The starting design is an 85-residue helical minibinder that lays its third helix across the strands of its target, an archaeal RelE/ParE family toxin from a type II toxin-antitoxin system.

Target sequence: MTKYEIYLEHRAAKQLRRLRGEIQSRIVESLRILGEHGFTARLNIKKLRGYRNHYRLRIGEYRILFEFVRPRRIIVYAILHRRRAYSTDVDKAT

Starting design: MVEKIFNEVMEEVKDPAKKKSPKEVEKFKKDVRKYLEKAEKYKKKGDKEKKRKYYRKLVAAVYIFYRDTGDDNFSFNFALRLLLQ

Structure prediction before any mutation:
Amino acid sequence: MTKYEIYLEHRAAKQLRRLRGEIQSRIVESLRILGEHGFTARLNIKKLRGYRNHYRLRIGEYRILFEFVRPRRIIVYAILHRRRAYSTDVDKAT
Amino acid sequence: MVEKIFNEVMEEVKDPAKKKSPKEVEKFKKDVRKYLEKAEKYKKKGDKEKKRKYYRKLVAAVYIFYRDTGDDNFSFNFALRLLLQ
């Protein structure tokens, strides 16, 4: 029996599938640990201040954003590289 | 209510916004307004799951907009009550 149920929203699932090799495997394993053991010190988790029950898990260059929804759901909604401009395809801004 | 929270978000990101292009800022403003309006729509409909979905989109947008300063902490005092619903 796992401690938490891990759910990936559609966008996060797509982001995960685009990753390859070692980093994808590390993210999957870290999410498995999160589901089985919860908020363990082995995971680099920070609470996002100003938001109730939102967290960031750091794995290498990537940040996983998730919401804890009581009693036992963790909803992963973003898997982001640490450096990404807030941009659109039209934002070439010069 | 949407306007109040929108203004709080824009005040919170005022310093990071100085480091962005005008087009990045306009895209961010449009996204923030859209997500707040959608969240309010579904709140009024009693659709708690869709309300939360759009709040998650808002959190991701602010996180991305702020993130270029490394992995440093950011904190928002805005909309705490939105996330408590």
């Amino acid at each position: 029996m796992t401690k938490y149920e891990i759910y990936l929203e559609h966008r996060a699932a797509k982001q995960l599938r685009r990753l390859r090799g070692e980093i994808q495997s590390r993210i999957v394993e870290s999410l498995r640990i999160l589901g089985e053991h919860g908020f363990t010190a082995r995971l680099n988790i920070k609470k996002l201040r100003g938001y109730r029950n939102h967290y960031r898990l750091r794995i290498g260059e990537y940040r996983i954003l998730f919401e804890f929804v009581r009693p036992r759901r963790i909803i992963v909604y973003a898997i982001l590289h640490r450096r990404r401009a807030y941009s659109t395809d039209v934002d070439k801004a010069t | 209510m949407v306007e109040k929270i929108f203004n709080e978000v824009m005040e919170e990101v005022k310093d990071p916004a100085k480091k962005k292009s005008p087009k990045e800022v306009e895209k961010f403003k449009k996204d923030v307004r859209k997500y707040l309006e959608k969240a309010e729509k579904y709140k009024k409909k009693g659709d708690k799951e869709k309300k939360r979905k759009y709040y998650r989109k808002l959190v991701a947008a602010v996180y991305i907009f702020y993130r270029d300063t490394g992995d440093d902490n950011f904190s928002f005092n805005f909309a705490l009550r939105l996330l408590l619903q």

Every structure described here, like every gain or loss in affinity, is a computational estimate and not a measurement.

On helix 3, binder Arg56 forms salt bridges with target Glu9 and Glu67, while binder Tyr63 nestles among target Leu48, Arg56, Arg63, Leu65 and Leu80. Binder Arg67 hydrogen-bonds to the backbone of target His81 and Arg82. To one side, helix 2 leans on target Tyr86; to the other, a loop and helix 4 gather around target Tyr51. Each variant is built on and compared with the best design so far, called the working design.

The first variant puts leucine in place of binder Arg56 and glutamine in place of Arg67, and predicted affinity decreases sharply. No reliable binding pose emerges. Leucine cannot pair with target Glu9 and Glu67 as arginine does, which is a likely cost, though its effect cannot be separated from that of the glutamine.

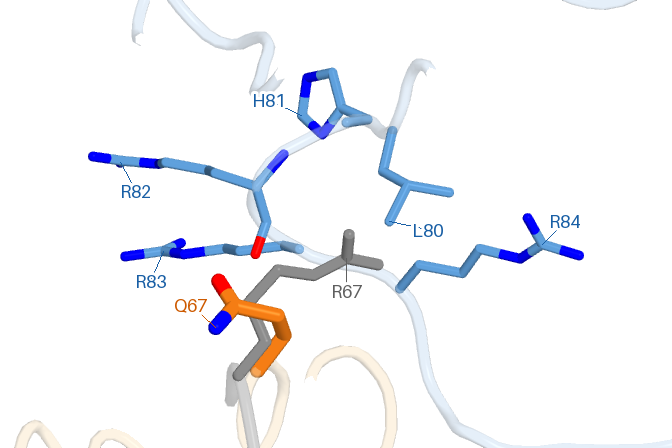
Glutamine (orange) in place of binder Arg67 (gray) is overlaid on the earlier pose, with target His81 and Arg82 in blue. These views use one predicted model apiece and draw its polar contacts as dashes; the text goes by what most predictions agree on, which may be fewer bonds.

With serine in place of binder Phe74 and arginine in place of Leu83, the design is a poorer predicted binder. Its placement becomes uncertain. Phe74 only grazes the target, but Leu83 rests against target Tyr51, and a charged side chain may be a worse partner for that ring.

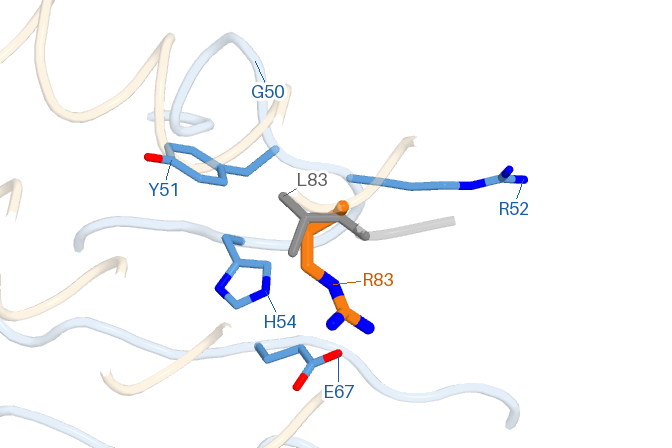
Arginine in place of binder Leu83 is overlaid on the earlier pose near target Tyr51 and Arg52.

Aspartate in place of binder Asn73, with asparagine in place of Ser75, comes out ahead in the prediction. Asn73 has no lasting contact, whereas Asp73 forms salt bridges with target Lys46 and Arg56. Asn75 settles against target Arg49, which serine only brushes. An acidic loop plausibly suits this basic patch, even though binder Arg52 loses its salt bridge to target Glu67. Both swaps enter the working design.

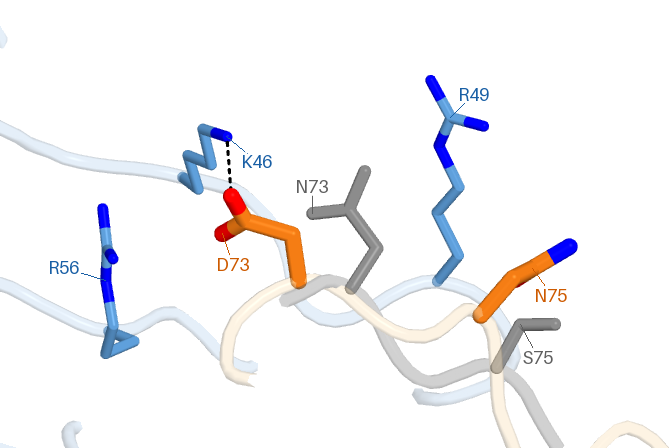
Aspartate and asparagine in place of binder Asn73 and Ser75 appear with target Lys46, Arg49 and Arg56.

Glutamate in place of binder Arg56, with proline in place of Arg81, is predicted to be deleterious. The binder adopts a different pose, in which position 56 leaves target Glu9 and Glu67 for target Arg56 and Leu65, as charge repulsion would suggest. Proline gives up a faint contact with target Gly50 and may also strain helix 4.

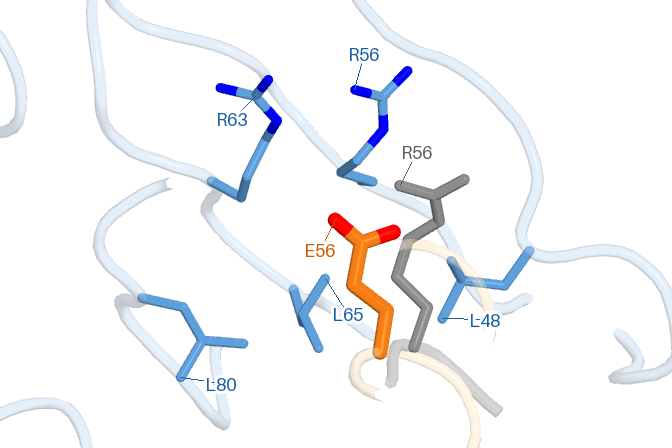
Glutamate in place of binder Arg56 appears near target Arg56 and Leu65, with the old binder overlaid on the new pose.

Histidine in place of binder Arg56 and glutamine in place of Arg81 leave the variant far behind in the prediction. It finds no dependable pose. Arg81 hardly meets the target, so suspicion falls on histidine, which is shorter than arginine and mostly uncharged, an unlikely bridge to target Glu9 and Glu67.

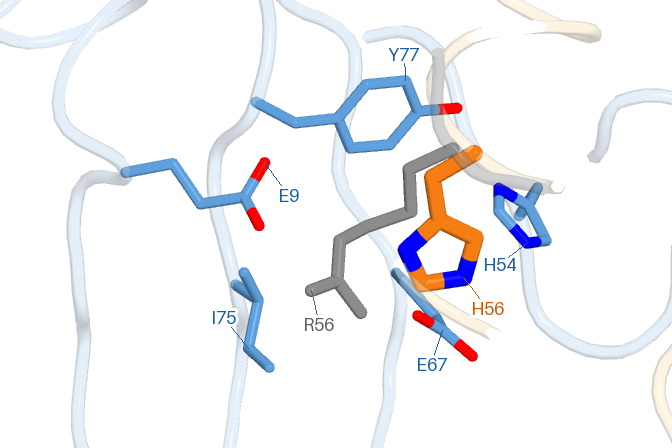
Histidine in place of binder Arg56 is overlaid on the earlier pose beside target Glu9, Glu67 and Tyr77.

The next variant has lysine in place of binder Arg52, histidine in place of Lys53, asparagine in place of Asp68 and threonine in place of Asn77, and predicted affinity decreases greatly. No pose is well defined. Of the original residues, only Asp68 makes substantial contacts, touching target Ala85 and hydrogen-bonding to the Tyr86 backbone. Disturbing it may matter, but the swaps cannot be disentangled.

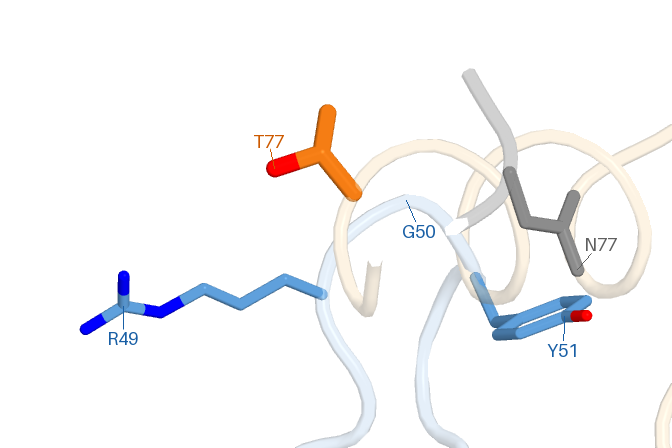
Threonine in place of binder Asn77 is overlaid on the earlier pose near target Gly50.

Alanine in place of binder Lys27, with glutamate in place of Arg56, makes a much poorer predicted binder. The complex has no settled arrangement. Alanine removes most of a side chain that lies on target Tyr86, and glutamate would put a negative charge where target Glu9 and Glu67 presumably repel it.

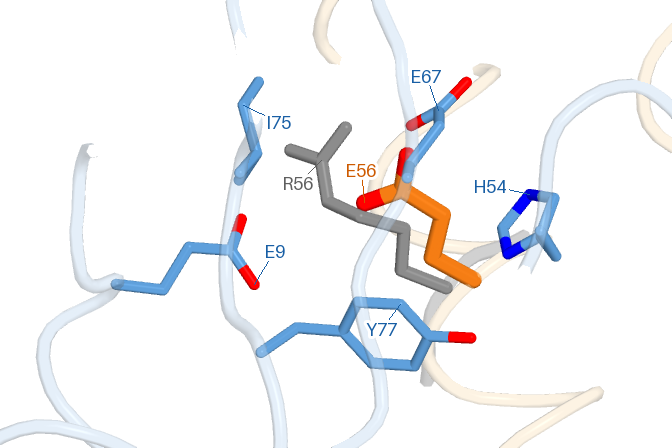
Glutamate in place of binder Arg56 is overlaid on the earlier pose beside target Glu9 and Glu67.

Predicted affinity decreases with isoleucine in place of binder Val59, glutamine in place of Ala60, aspartate in place of Asn75 and methionine in place of Asn77. Locally, much looks attractive: Ile59 adds target His54, Asp75 forms a salt bridge with target Arg49, and Met77 reaches target Tyr51. However, position 60 shifts from target Tyr77 to Ala78, and binder Arg56 and Tyr63 lose their packing against target Glu9 and Leu48, respectively. Extra bulk on helix 3 may unseat its neighbors.

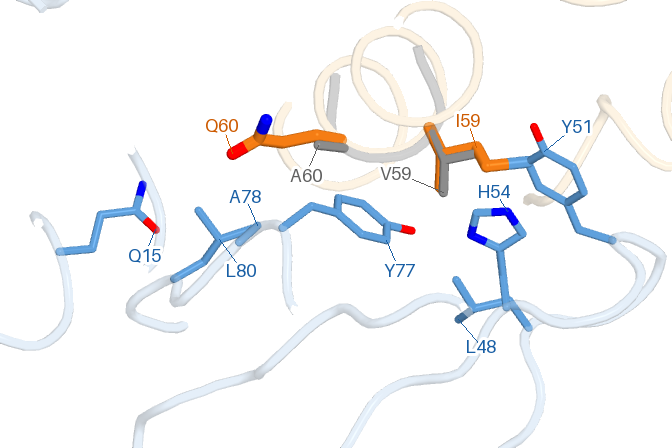
Glutamine and isoleucine in place of binder Ala60 and Val59 appear with target Tyr51, His54, Tyr77 and Ala78.

Aspartate in place of binder Glu24, with leucine in place of Asp68, is predicted to be strongly deleterious. The binder can no longer be placed reliably. Both original residues hydrogen-bond to the backbone of target Tyr86; the shorter aspartate may not reach it, and a leucine side chain cannot make such a bond.

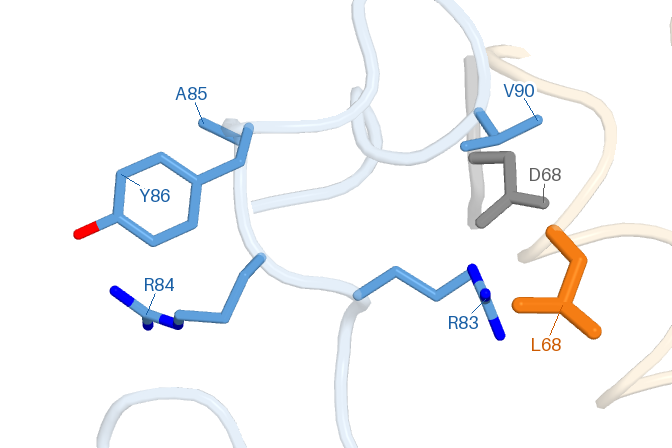
Leucine in place of binder Asp68 is shown with target Ala85 and Tyr86.

A variant with leucine in place of binder Ile5, phenylalanine in place of Tyr63, glutamate in place of Arg67 and aspartate in place of Asn77 comes out far behind in the prediction. Its pose is unresolved. Ile5 and Asn77 have little or no target contact. The likelier costs are the hydroxyl lost from Tyr63, whose side chain lies against target Arg56 and Arg63, and the charge reversal at position 67, which in the working design pairs with target Asp89.

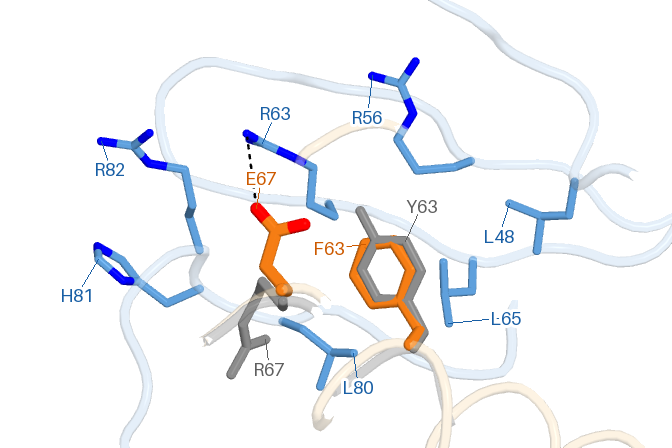
Phenylalanine and glutamate in place of binder Tyr63 and Arg67 appear with target Arg63, Leu65, Leu80 and Arg82.

With asparagine in place of binder Asp73 and aspartate in place of Asn77, predicted affinity decreases steeply. No convincing pose remains. Asparagine forfeits the salt bridges to target Lys46 and Arg56, yet the starting design docks with Asn73, so the new acid near target Gly50 may share the responsibility.

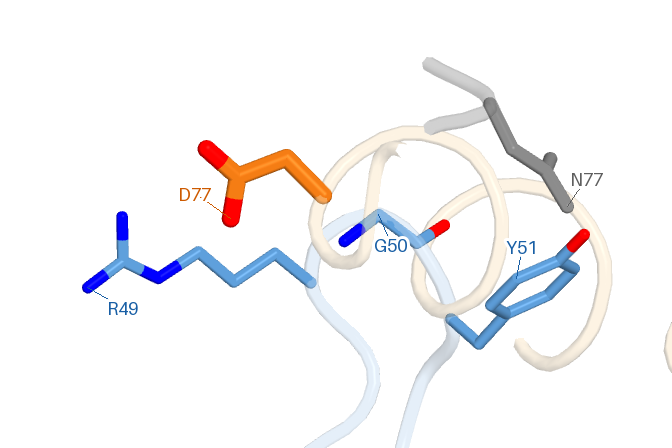
Aspartate in place of binder Asn77 is overlaid on the earlier pose near target Arg49, Gly50 and Tyr51.

Tryptophan in place of binder Ala61 and methionine in place of Tyr63 give a far poorer predicted binder. The docking is uncertain. Tryptophan may be too large for the spot where alanine meets target Tyr86, and flexible methionine lacks the flat ring that tyrosine sets among the target's leucines and arginines.

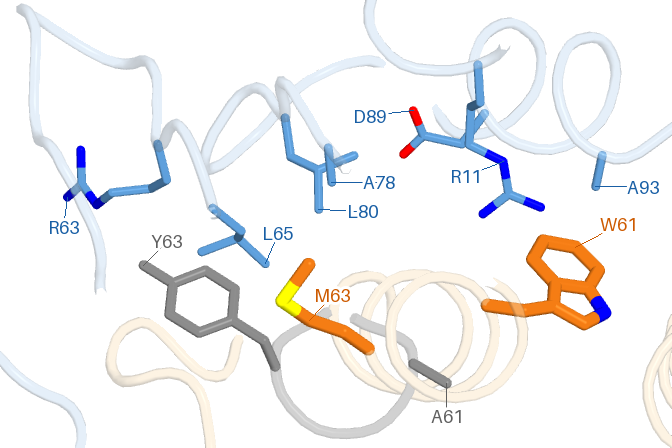
Methionine and tryptophan in place of binder Tyr63 and Ala61 appear with target Arg11, Arg63, Leu65 and Leu80.

Glutamate in place of binder Lys57, isoleucine in place of both Phe65 and Phe76, and leucine in place of Asp73 are together predicted to be highly deleterious. No clear pose is found. Glutamate could relieve the repulsion between Lys57 and target Arg11, but any gain is probably outweighed by losing the Asp73 salt bridges and the aromatic rings that meet target Tyr86 and Tyr51.

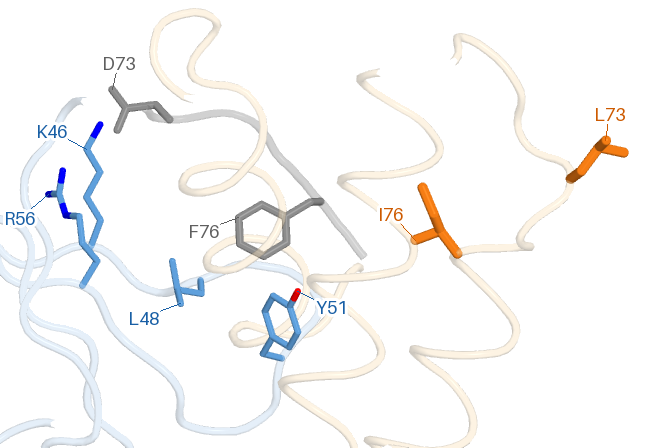
Isoleucine and leucine in place of binder Phe76 and Asp73 are overlaid on the earlier pose near target Lys46, Tyr51 and Arg56.

Proline in place of binder Val59, with arginine in place of Asp68, brings a large decrease in predicted affinity. The binding mode is left undefined. Proline probably distorts helix 3 where valine touches target Tyr51, while arginine replaces a short acid bonded to the target Tyr86 backbone with a long, positive chain.

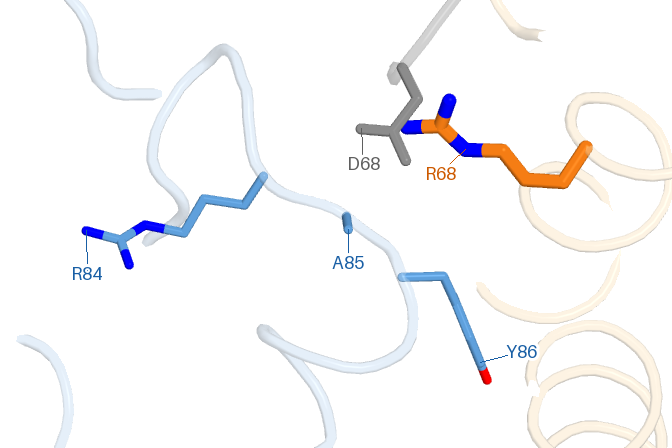
Arginine in place of binder Asp68 is overlaid on the earlier pose beside target Arg84, Ala85 and Tyr86.

With leucine in place of both binder Glu24 and Asn77, tyrosine in place of Asp73 and serine in place of Arg81, the design falls far behind in the prediction. It has no trustworthy pose. Asn77 and Arg81 only skim target Gly50, so the more plausible losses are the Glu24 hydrogen bond to target Tyr86 and the Asp73 charge facing target Lys46 and Arg56.

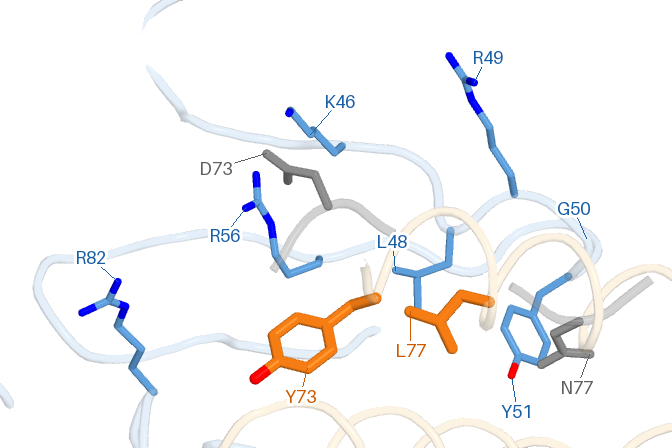
Tyrosine and leucine in place of binder Asp73 and Asn77 are overlaid on the earlier pose near target Lys46, Gly50 and Arg56.

Glycine in place of binder Tyr55, aspartate in place of Ile64, glutamate in place of Asp72 and tyrosine in place of Leu80 are together predicted to be beneficial. Position 64 trades packing against target Leu80, Tyr86 and Asp89 for a salt bridge and a backbone hydrogen bond with target Arg84. The longer Glu72 keeps the bridges to target Arg56 and Arg63 and adds Arg82. Gly55 and Tyr80 make only glancing contacts, and binder Lys27, Phe28 and Asp31 let go of target Tyr86. Better charge matching seems the likeliest explanation, and all four swaps join the working design.

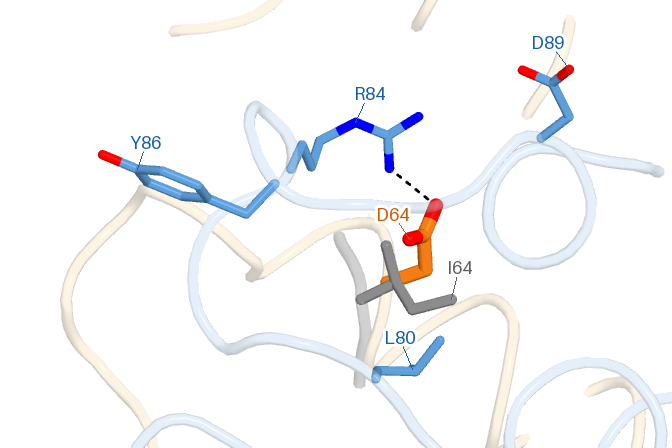
Aspartate in place of binder Ile64 is shown with target Leu80, Arg84, Tyr86 and Asp89.

Glutamate in place of both binder Ala60 and Arg67 yields a much poorer predicted binder. Its position on the target is unclear. Ala60 sits against target Tyr77, where a larger, charged group may not fit. Arg67 lies near the like charge of target Arg84, so an acid looks tempting, but it might sacrifice packing against target Leu80 and Arg82.

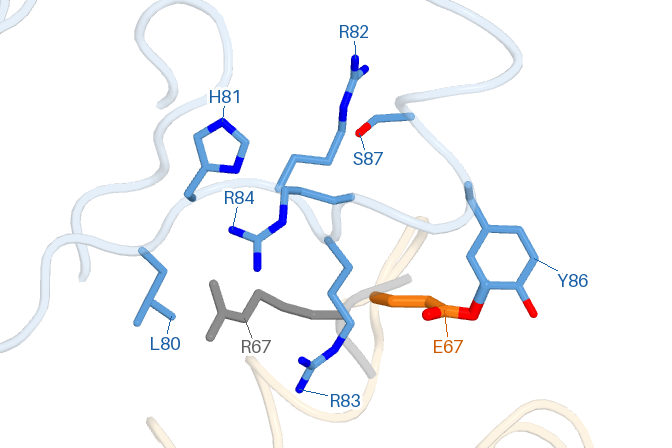
Glutamate in place of binder Arg67 is shown with target Leu80, Arg82 and Arg84.

With leucine in place of binder Arg67 and valine in place of Phe74, predicted affinity increases greatly. Leucine gives up hydrogen bonds to target His81 and Ser87, but fits against target Arg63, Leu80, His81 and Arg82 and removes the positive charge beside Arg84. Val74 just reaches target Arg49, whereas Phe74 has no lasting contact. Elsewhere, binder Tyr63 gains contact with target Leu48, Asp64 with target Leu80, and Asp73 pairs with target Arg49, while binder Arg52 and Arg56 lose some packing. A nonpolar side chain may suit position 67, though neither swap is tested alone. Both are kept.

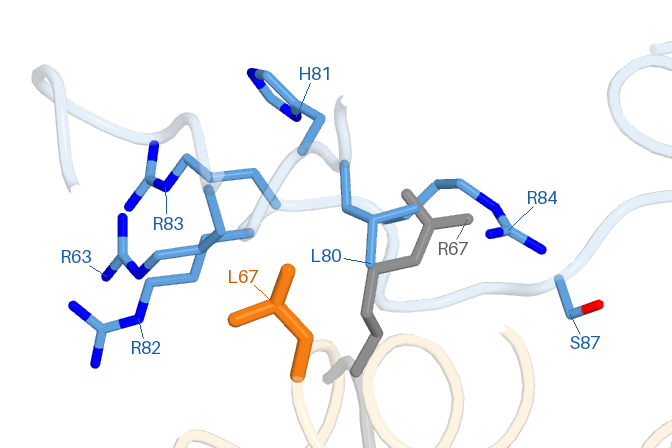
Leucine in place of binder Arg67 is shown with target Arg63, Leu80, His81 and Arg82.

This working design is the best overall, a far better predicted binder than the start, with a confidently modelled interface. It carries Gly55, Asp64, Leu67, Glu72, Asp73, Val74, Asn75 and Tyr80.

Final design: MVEKIFNEVMEEVKDPAKKKSPKEVEKFKKDVRKYLEKAEKYKKKGDKEKKRKYGRKLVAAVYDFYLDTGDEDVNFNFAYRLLLQ

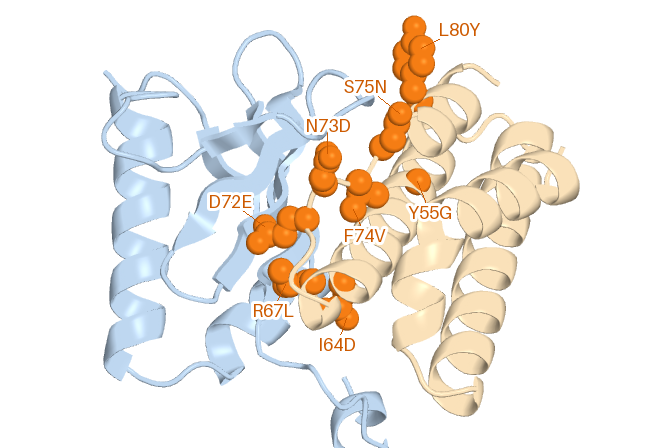
The final complex has the target in pale blue and the binder in pale orange, with side chains that differ from the start as orange spheres.

Against this target, the predictions favor a binder anchored by helix 3, with arginine at 56 for target Glu9 and Glu67, compact nonpolar residues at 59 and 60 for target Tyr51 and Tyr77, tyrosine at 63 among target Leu48, Leu65 and Leu80, and aspartate at 64 and leucine at 67 beside target Leu80. In the loop, they favor acids at 72 and 73 for target Arg63 and Arg49, with binder Asn75 and Phe76 against target Arg49 and Leu48. Binder Ala79, Tyr80 and Leu83 cover target Tyr51 with uncharged side chains, while the helix 2 contacts with target Tyr86 appear dispensable. Because the swaps come in groups, each preference is an inference, but the predictions disfavor variants that replace binder Arg56 or Tyr63, remove the charge at 73, enlarge Ala60 or Ala61, or put proline into an interface helix.